Q: The target is a type II toxin-antitoxin system HicB family antitoxin from Ligilactobacillus sp. DJ3G5/DJ4M19, possibly just one domain of it.

Target sequence: MKYTYYAVFHPNADGQVEVTFPELGVATYGENMTDAQREAHDALAGYLLVQEDTHSPIPEPTPREQITADSGDQVIAVTVDTENER

Starting nanobody, numbered sequentially along the chain: QVQLQESGGGLVQAGGSLRLSCAASGYTDSILSTGWYRQAPGKEREFVAAIFSLGSTIYADSVKGRFTISRDNAKNTVYLQMNSLKPEDTAVYYCAAFAKKPGYYLYWGQGTQVTVSS

Structure prediction before any mutation:
Amino acid sequence: MKYTYYAVFHPNADGQVEVTFPELGVATYGENMTDAQREAHDALAGYLLVQEDTHSPIPEPTPREQITADSGDQVIAVTVDTENER
Amino acid sequence: QVQLQESGGGLVQAGGSLRLSCAASGYTDSILSTGWYRQAPGKEREFVAAIFSLGSTIYADSVKGRFTISRDNAKNTVYLQMNSLKPEDTAVYYCAAFAKKPGYYLYWGQGTQVTVSS
């Protein structure tokens, strides 16, 4: 099944990029933006597979306009198809 | 490989306070975030708050200013301080840990009941 959620990408003082999904309580990080985007995809996939396998509720995505981000953050849509992750 | 045990639930009058605890054991170094979710009868489980291993916190709008999430790394325990409780906060509260080892996985506790009487 296909899912799309916005993730907030926040560069930190250590040179890493922190990633959060506001409505899911899911977080990860990467060593740079390219790495962080890969980790965001894999983290979202892991969350969704658990929720599907346990028949647990999956929250509706928060619309982009309701997501608050600080200066220097990037908000990027992340798409996962759980059929491709199995 | 990560086990979670919630505690601190109970019955409290509206306006009161409770502190929930989520003790983690097993392969806890892999935890990236720990959060609280709740499910009221007849409703879907909803996100409440999370604390990330790098220190930031997020809260659902319905609990901002009333609930505080915190962590004691020495005890591998995450707390949810719930103040100014309302009857609509009545739910089973679940702790969940999001971890990377190997691959990403979400671990759940069994839940603790919070009941707020008017």
């Amino acid at each position: 099944m296909k899912y799309t959620y916005y993730a907030v990408f926040h560069p930190n003082a250590d040179g890493q990029v922190e990633v959060t999904f506001p409505e899911l309580g899911v977080a990860t990080y990467g060593e740079n933006m390219t790495d962080a985007q890969r980790e965001a995809h894999d983290a979202l996939a892991g969350y969704l597979l658990v929720q599907e396998d346990t028949h647990s509720p999956i929250p509706e995505p928060t619309p982009r306009e309701q997501i608050t981000a600080d200066s220097g953050d990037q908000v990027i849509a992340v798409t996962v198809d759980t059929e491709n992750e199995r | 490989q990560v086990q979670l045990q919630e505690s601190g639930g109970g019955l409290v009058q509206a306006g009161g306070s409770l502190r929930l605890s989520c003790a983690a054991s097993g392969y806890t170094d892999s935890i990236l975030s720990t959060g609280w979710y709740r499910q009221a009868p007849g409703k879907e489980r909803e996100f409440v708050a999370a604390i990330f291993s790098l220190g930031s916190t997020i809260y659902a709008d319905s609990v901002k200013g009333r609930f505080t999430i915190s962590r004691d790394n020495a005890k591998n325990t995450v707390y949810l301080q719930m103040n100014s409780l309302k009857p609509e906060d009545t739910a089973v509260y679940y702790c969940a840990a999001f971890a990377k080892k190997p691959g990403y996985y979400l671990y759940w506790g069994q839940g603790t009941q919070v009941t707020v009487s008017s």

A: All structures and outcomes here are model predictions, untested by experiment.

Q: What happens when the nanobody takes F98H and Y104I together?

A: The predicted effect is strongly negative. In the reference, the best design so far, these CDR3 residues meet a target helix. Phe98 rests against the target's Val26, Ala43 and Tyr47, while Tyr104 lies over Thr28, Asp42 and Ala43 and hydrogen-bonds to Thr28 and Glu39. Histidine is more polar and isoleucine has no hydroxyl. The variant cannot be placed reliably, and either mutation could be responsible.

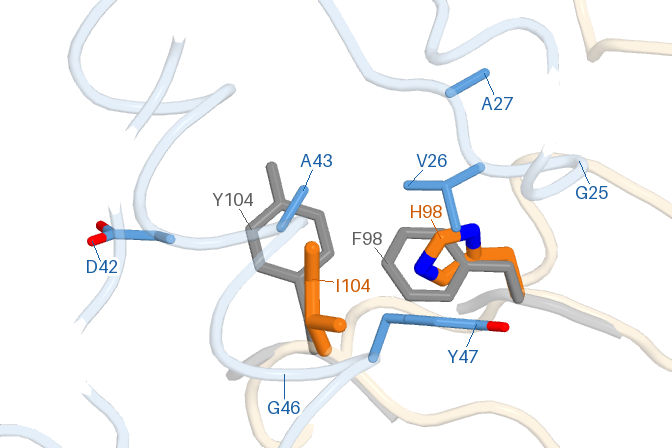
F98H and Y104I overlaid on the reference pose near target Val26, Ala43 and Tyr47, with old side chains gray, new ones orange and target residues blue. Here and below, any dashes link polar atoms that lie close in one sampled model; only those that persist from model to model count as bonds in the text.

Q: What about S33W, in CDR1?

A: It has a large negative predicted effect. The binder's Ser33 hydrogen-bonds to the backbone of target Gly25. Tryptophan leaves the binding mode uncertain, probably because its bulky ring does not fit so close to the target's main chain.

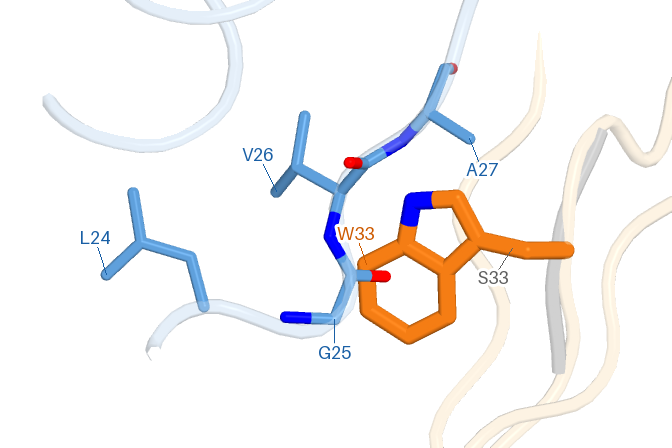
S33W overlaid on the reference pose, with target residues Leu24 to Ala27.

Q: How does L32Q with Y104N fare?

A: The prediction is strongly negative. Leu32 in CDR1 leans on the target's Thr28 and Tyr29, and Tyr104 also meets Thr28. Both mutations trade a largely nonpolar side chain for an amide, and no dependable pose emerges. Their separate effects cannot be read from this pair.

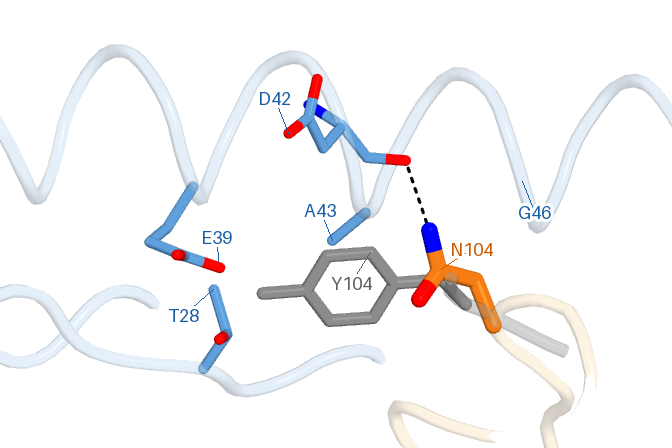
Y104N beside target Thr28, Glu39, Asp42 and Ala43.

Q: And L32M with L54K?

A: The predicted effect is negative by a wide margin. The binder's Leu32 and Leu54, the latter in CDR2, share target Tyr29, and Leu54 also touches Glu18. Methionine stays nonpolar and lysine could in principle pair with Glu18, yet the complex has no well-defined arrangement. Either flexible replacement may fit less well than leucine.

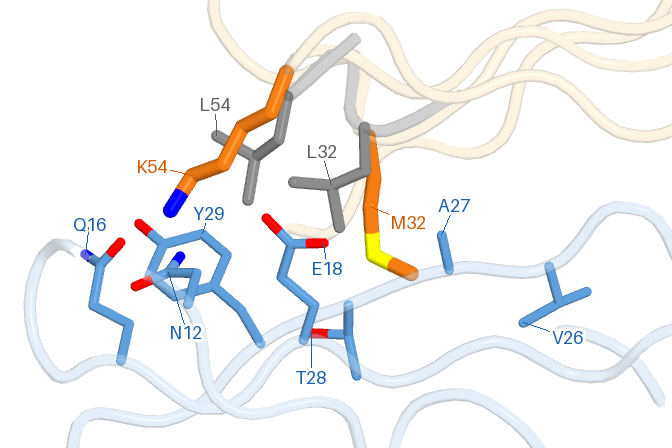
L32M and L54K overlaid on the reference pose near target Glu18, Thr28 and Tyr29.

Q: What does A50L do in CDR2?

A: Its predicted effect is large and negative, with no reliable pose. The binder's Ala50 has no consistent target contact, so lost contacts do not explain this. There may simply be no room for leucine.

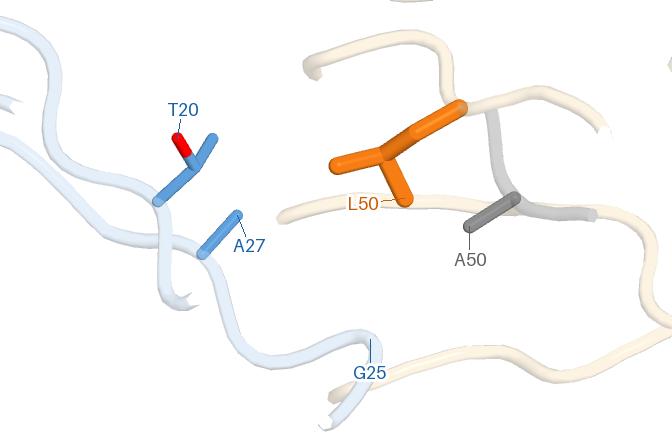
A50L with target Thr20, Gly25 and Ala27.

Q: What comes of L54R with F98Y?

A: The predicted effect is negative. Arg54 keeps leucine's contact with target Tyr29 but loses Glu18, despite their opposite charges. Tyr98 retains the target's Val26 and Ala43 but exchanges Tyr47 for Thr28. The nanobody shifts: its Ser33 hydrogen bond moves from Gly25 to Ala27, and its Tyr104 loses the bond to Thr28. Neither mutation can be singled out.

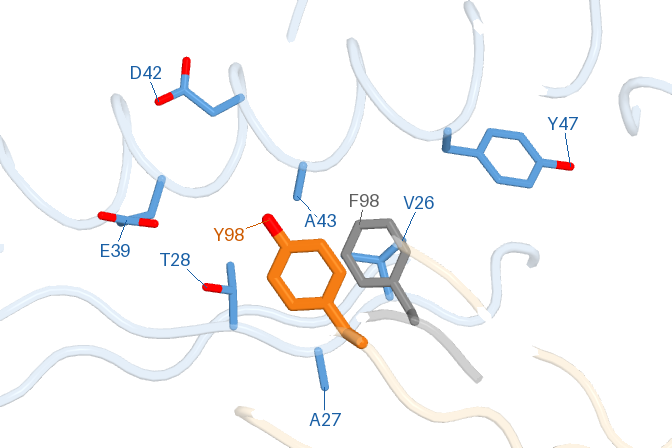
F98Y among target Val26, Thr28, Ala43 and Tyr47.

Q: How about L32G with L106A?

A: Together they have a strongly negative predicted effect. Glycine removes the side chain that meets target Thr28 and Tyr29, and alanine shortens the CDR3 residue resting on target Tyr47. With nonpolar surface stripped from both sites, the placement becomes uncertain.

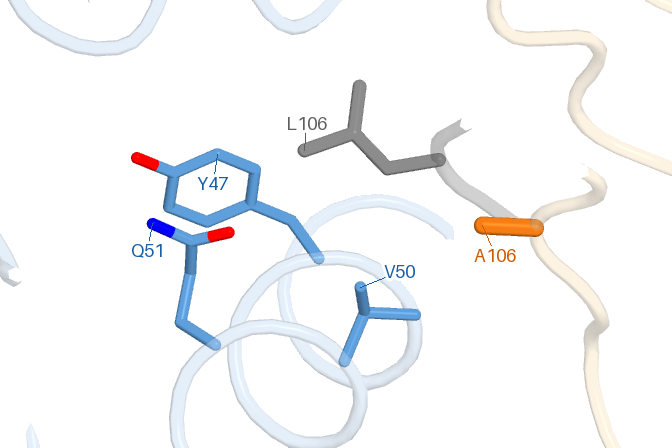
L106A near target Tyr47, Val50 and Gln51.

Q: And L32G alone?

A: The predicted effect is again strongly negative, and the pose unresolved. This mutation is therefore damaging by itself, probably through lost contact with target Thr28 and Tyr29 and a looser CDR1. The cost of L106A remains unknown.

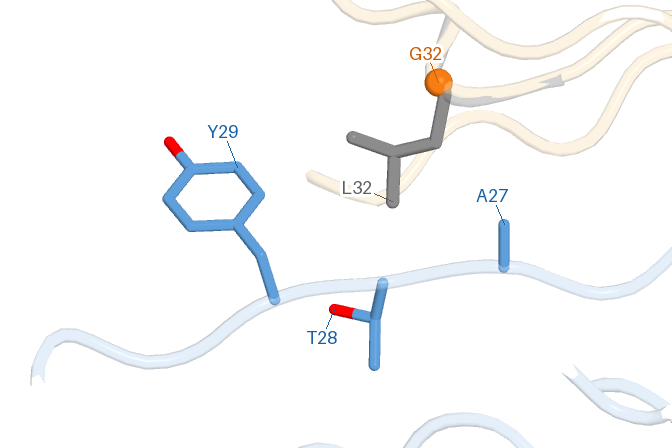
L32G overlaid on the reference pose beside target Ala27, Thr28 and Tyr29.

Q: What does Y104N do by itself?

A: A large negative effect is predicted, with no trustworthy placement. Asparagine can form hydrogen bonds, but it probably lacks the reach to link target Thr28 and Glu39, and it has no ring to cover Asp42 and Ala43. This mutation could account for the earlier result with L32Q.

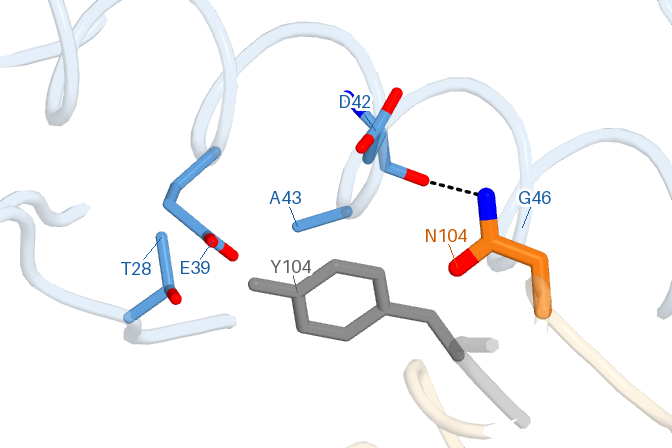
Y104N with target Thr28, Glu39, Asp42, Ala43 and Gly46.

Q: What about F52L with I58E, both in CDR2?

A: The predicted effect is strongly positive, and this variant becomes the reference. Where Phe52 touched target Ala27, Leu52 meets Glu18 and Thr20. Ile58 had no consistent partner, whereas Glu58 lies against Thr20 and hydrogen-bonds to it. The binder's Leu32 and Phe98 also reach Ala27, and Leu54 reaches Gln16, although Ser33, Tyr37 and Phe47 lose contacts at target Leu24 and Gly25. Closer engagement of the strand carrying Glu18 and Thr20 seems to outweigh those losses.

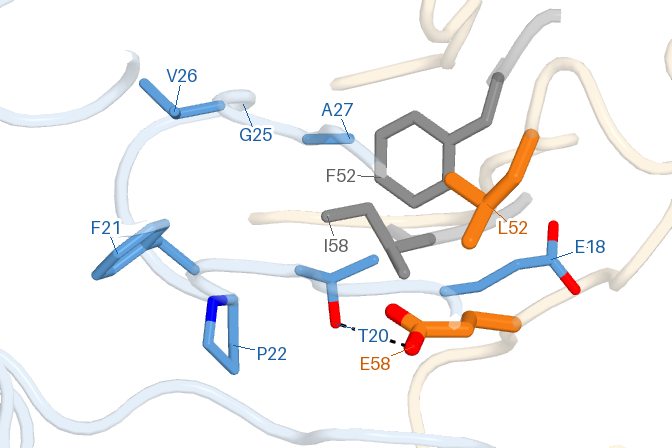
F52L and I58E near target Glu18, Thr20 and Ala27.

Q: What if E58I restores the isoleucine?

A: That has a negative predicted effect. Ile58 touches target Thr20 but cannot hydrogen-bond to its hydroxyl. Glu58 thus contributes in its own right, most likely through that bond, and it stays.

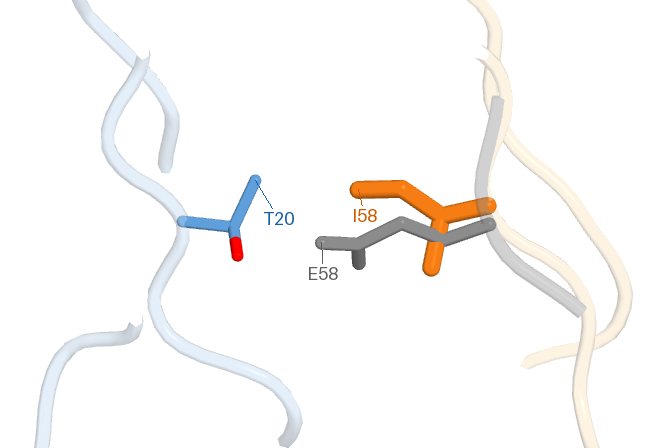
E58I beside target Thr20.

Q: And L52A?

A: The prediction is positive, making this the new reference, with Ala52 and Glu58 carried forward. Alanine keeps the contact with target Glu18 and gives up Thr20. The binder's Leu32 and Phe98 let go of Ala27, but its Ser33 now touches Val26 and hydrogen-bonds to the backbone of Gly25 and Ala27. Less bulk at position 52 plausibly lets Ser33 settle against that strand.

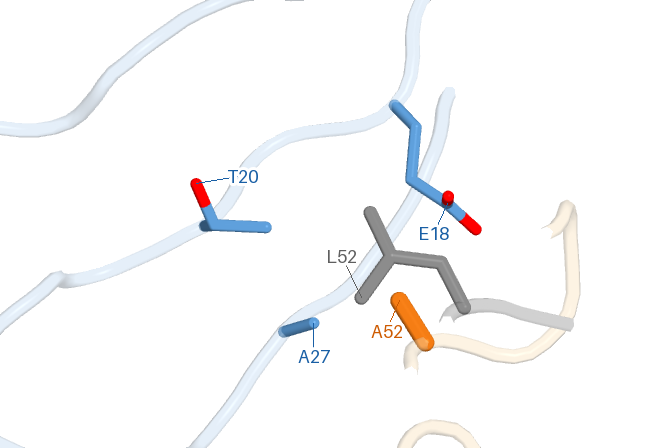
L52A with target Glu18, Thr20 and Ala27.

Q: How does G55A with Y104K turn out?

A: Its predicted effect is strongly negative. The backbone of Gly55 in CDR2 hydrogen-bonds to target Glu18, which Ala55 only grazes. Tyr104 in this reference covers the target's Asp42, Ala43 and Gly46, whereas Lys104 merely brushes Val50 and forms no salt bridge with the helix's acidic residues. The binder's Ser33 also loses its backbone bonds. Either mutation could drive the decline.

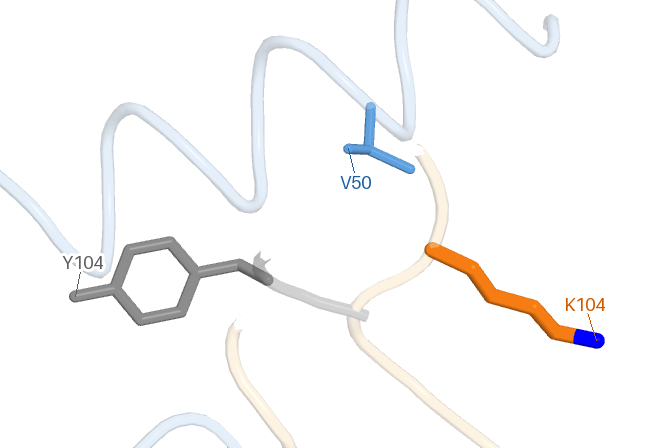
Y104K near target Val50, with the reference binder overlaid on the new pose.

Q: What does L54I do?

A: The predicted effect is large and negative. Leu54 spans the target's Gln16, Glu18 and Tyr29, and its backbone hydrogen-bonds to Glu18. Ile54 keeps only a nonbonded contact with Glu18. The binder's Ser33 loses Val26 and Ala27, and new hydrogen bonds from Glu58 and Tyr104 do not compensate. Isoleucine is just as hydrophobic but branches nearer the backbone, so shape probably matters here.

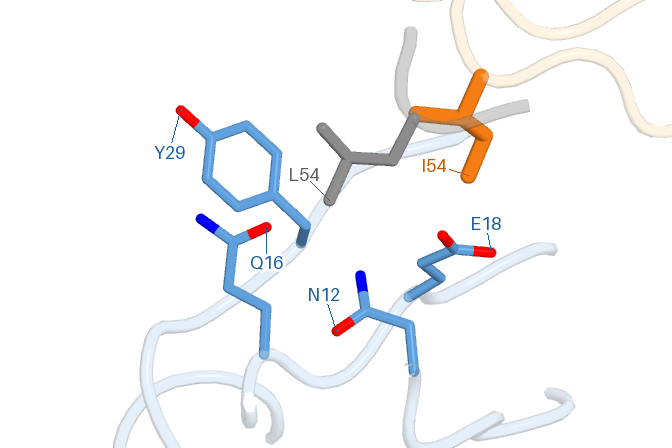
L54I among target Asn12, Gln16, Glu18 and Tyr29.

Q: And L54N?

A: Here too the prediction is strongly negative. The nanobody adopts a different pose, with Asn54 only skimming target Gly25, and leucine's contacts with Gln16, Glu18 and Tyr29 disappear. Asparagine branches as leucine does but is polar, suggesting that this site needs both the shape and a nonpolar surface.

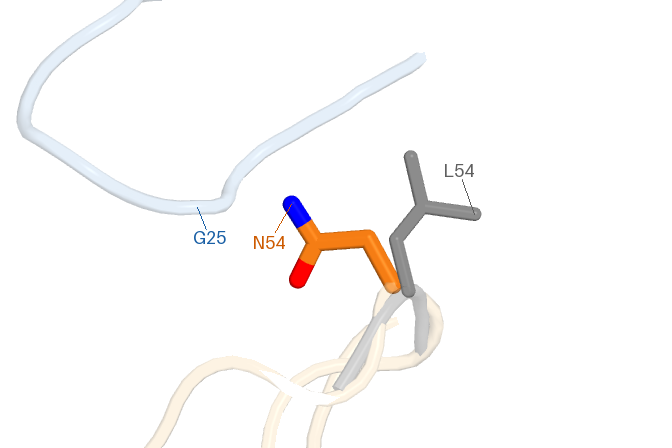
L54N near target Gly25, with the reference binder overlaid on the new pose.

Q: What is the effect of F98I?

A: It is predicted to be negative. Ile98 holds on to target Val26 but loses Ala43 and Tyr47, so it appears too short to bridge strand and helix. The binder's Ser56 loses contact with Glu18, Ser33 loses its bond to Ala27, and framework Asp61 comes close to the like-charged target Glu23.

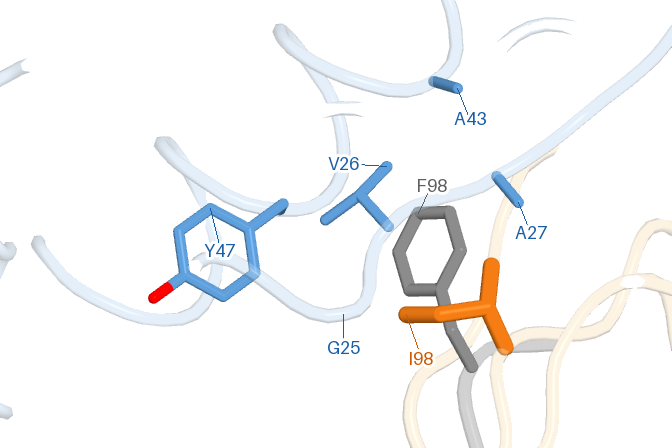
F98I with target Val26, Ala43 and Tyr47.

Q: What about G55L with Y104I?

A: The pair has a strongly negative predicted effect. Leu55 preserves the backbone hydrogen bond to target Glu18, while Ile104 keeps only Gly46 and loses Asp42 and Ala43. The binder's Ser33 also loses its bond to Ala27. Poorer coverage of the helix is a plausible cause, but a cost from replacing Gly55 cannot be excluded.

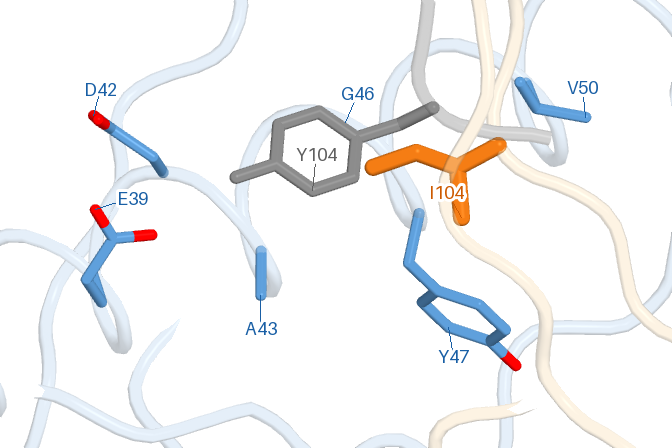
Y104I beside target Asp42, Ala43 and Gly46.

Q: And F98W?

A: The predicted effect is negative. Trp98 keeps target Val26 and Tyr47 and adds a hydrogen bond to the Ala27 backbone, but it loses Ala43. Meanwhile the binder's Ser33 loses its own bond to Ala27 and its contact with Val26. The larger ring seems to displace an existing interaction in making its own.

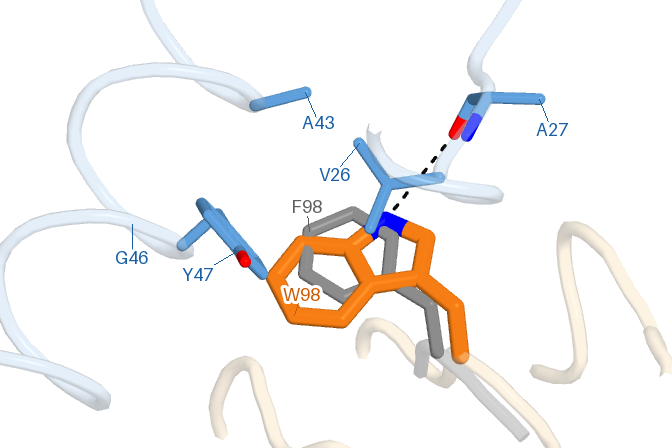
F98W among target Val26, Ala27, Ala43 and Tyr47.

Q: Which design is best overall?

A: The one carrying F52A and I58E. It is predicted to be far better than the starting nanobody, and its modelled interface is well defined.

Final sequence: QVQLQESGGGLVQAGGSLRLSCAASGYTDSILSTGWYRQAPGKEREFVAAIASLGSTEYADSVKGRFTISRDNAKNTVYLQMNSLKPEDTAVYYCAAFAKKPGYYLYWGQGTQVTVSS

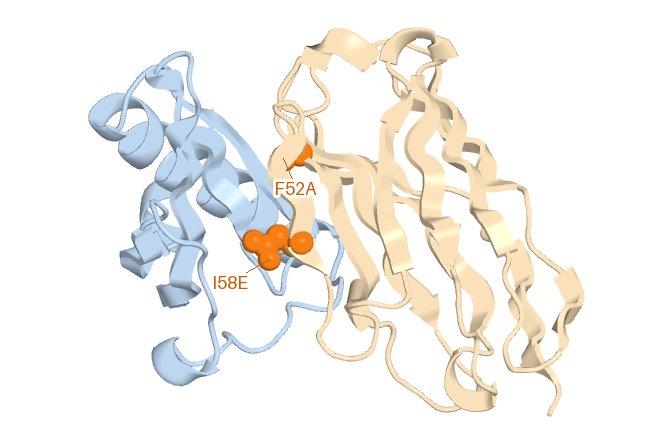
The whole final complex, with the target pale blue, the binder pale orange and side chains that differ from the start as orange spheres.

Q: What does this target want from a binder?

A: The predictions favor a close fit along its strands, with aromatic cover over the neighboring helix. In CDR2, they favor small residues at 50 and 52, leucine at 54 against target Gln16, Glu18 and Tyr29, and glutamate at 58 bonding to Thr20. The backbone of binder residues 53 to 56 hydrogen-bonds to Glu18. In CDR1, they favor Leu32 against target Thr28 and Tyr29, and a compact Ser33 bonding to the backbone of Gly25 and Ala27.

In CDR3, they favor Phe98 bridging target Val26, Ala43 and Tyr47, and Tyr104 lying over Asp42, Ala43 and Gly46. The binder's Lys100 salt bridge to Glu39, Tyr105 against Val50, and framework Tyr37 and Phe47 at Leu24 and Gly25 round out the interface, though no variant changes them.

The predictions disfavor bulk at binder positions 33, 50 and 52, glycine at 32, isoleucine or asparagine at 54, a smaller or larger hydrophobic residue at 98, and loss of the ring at 104. They also give no support to adding positive charge simply because acidic target residues lie nearby.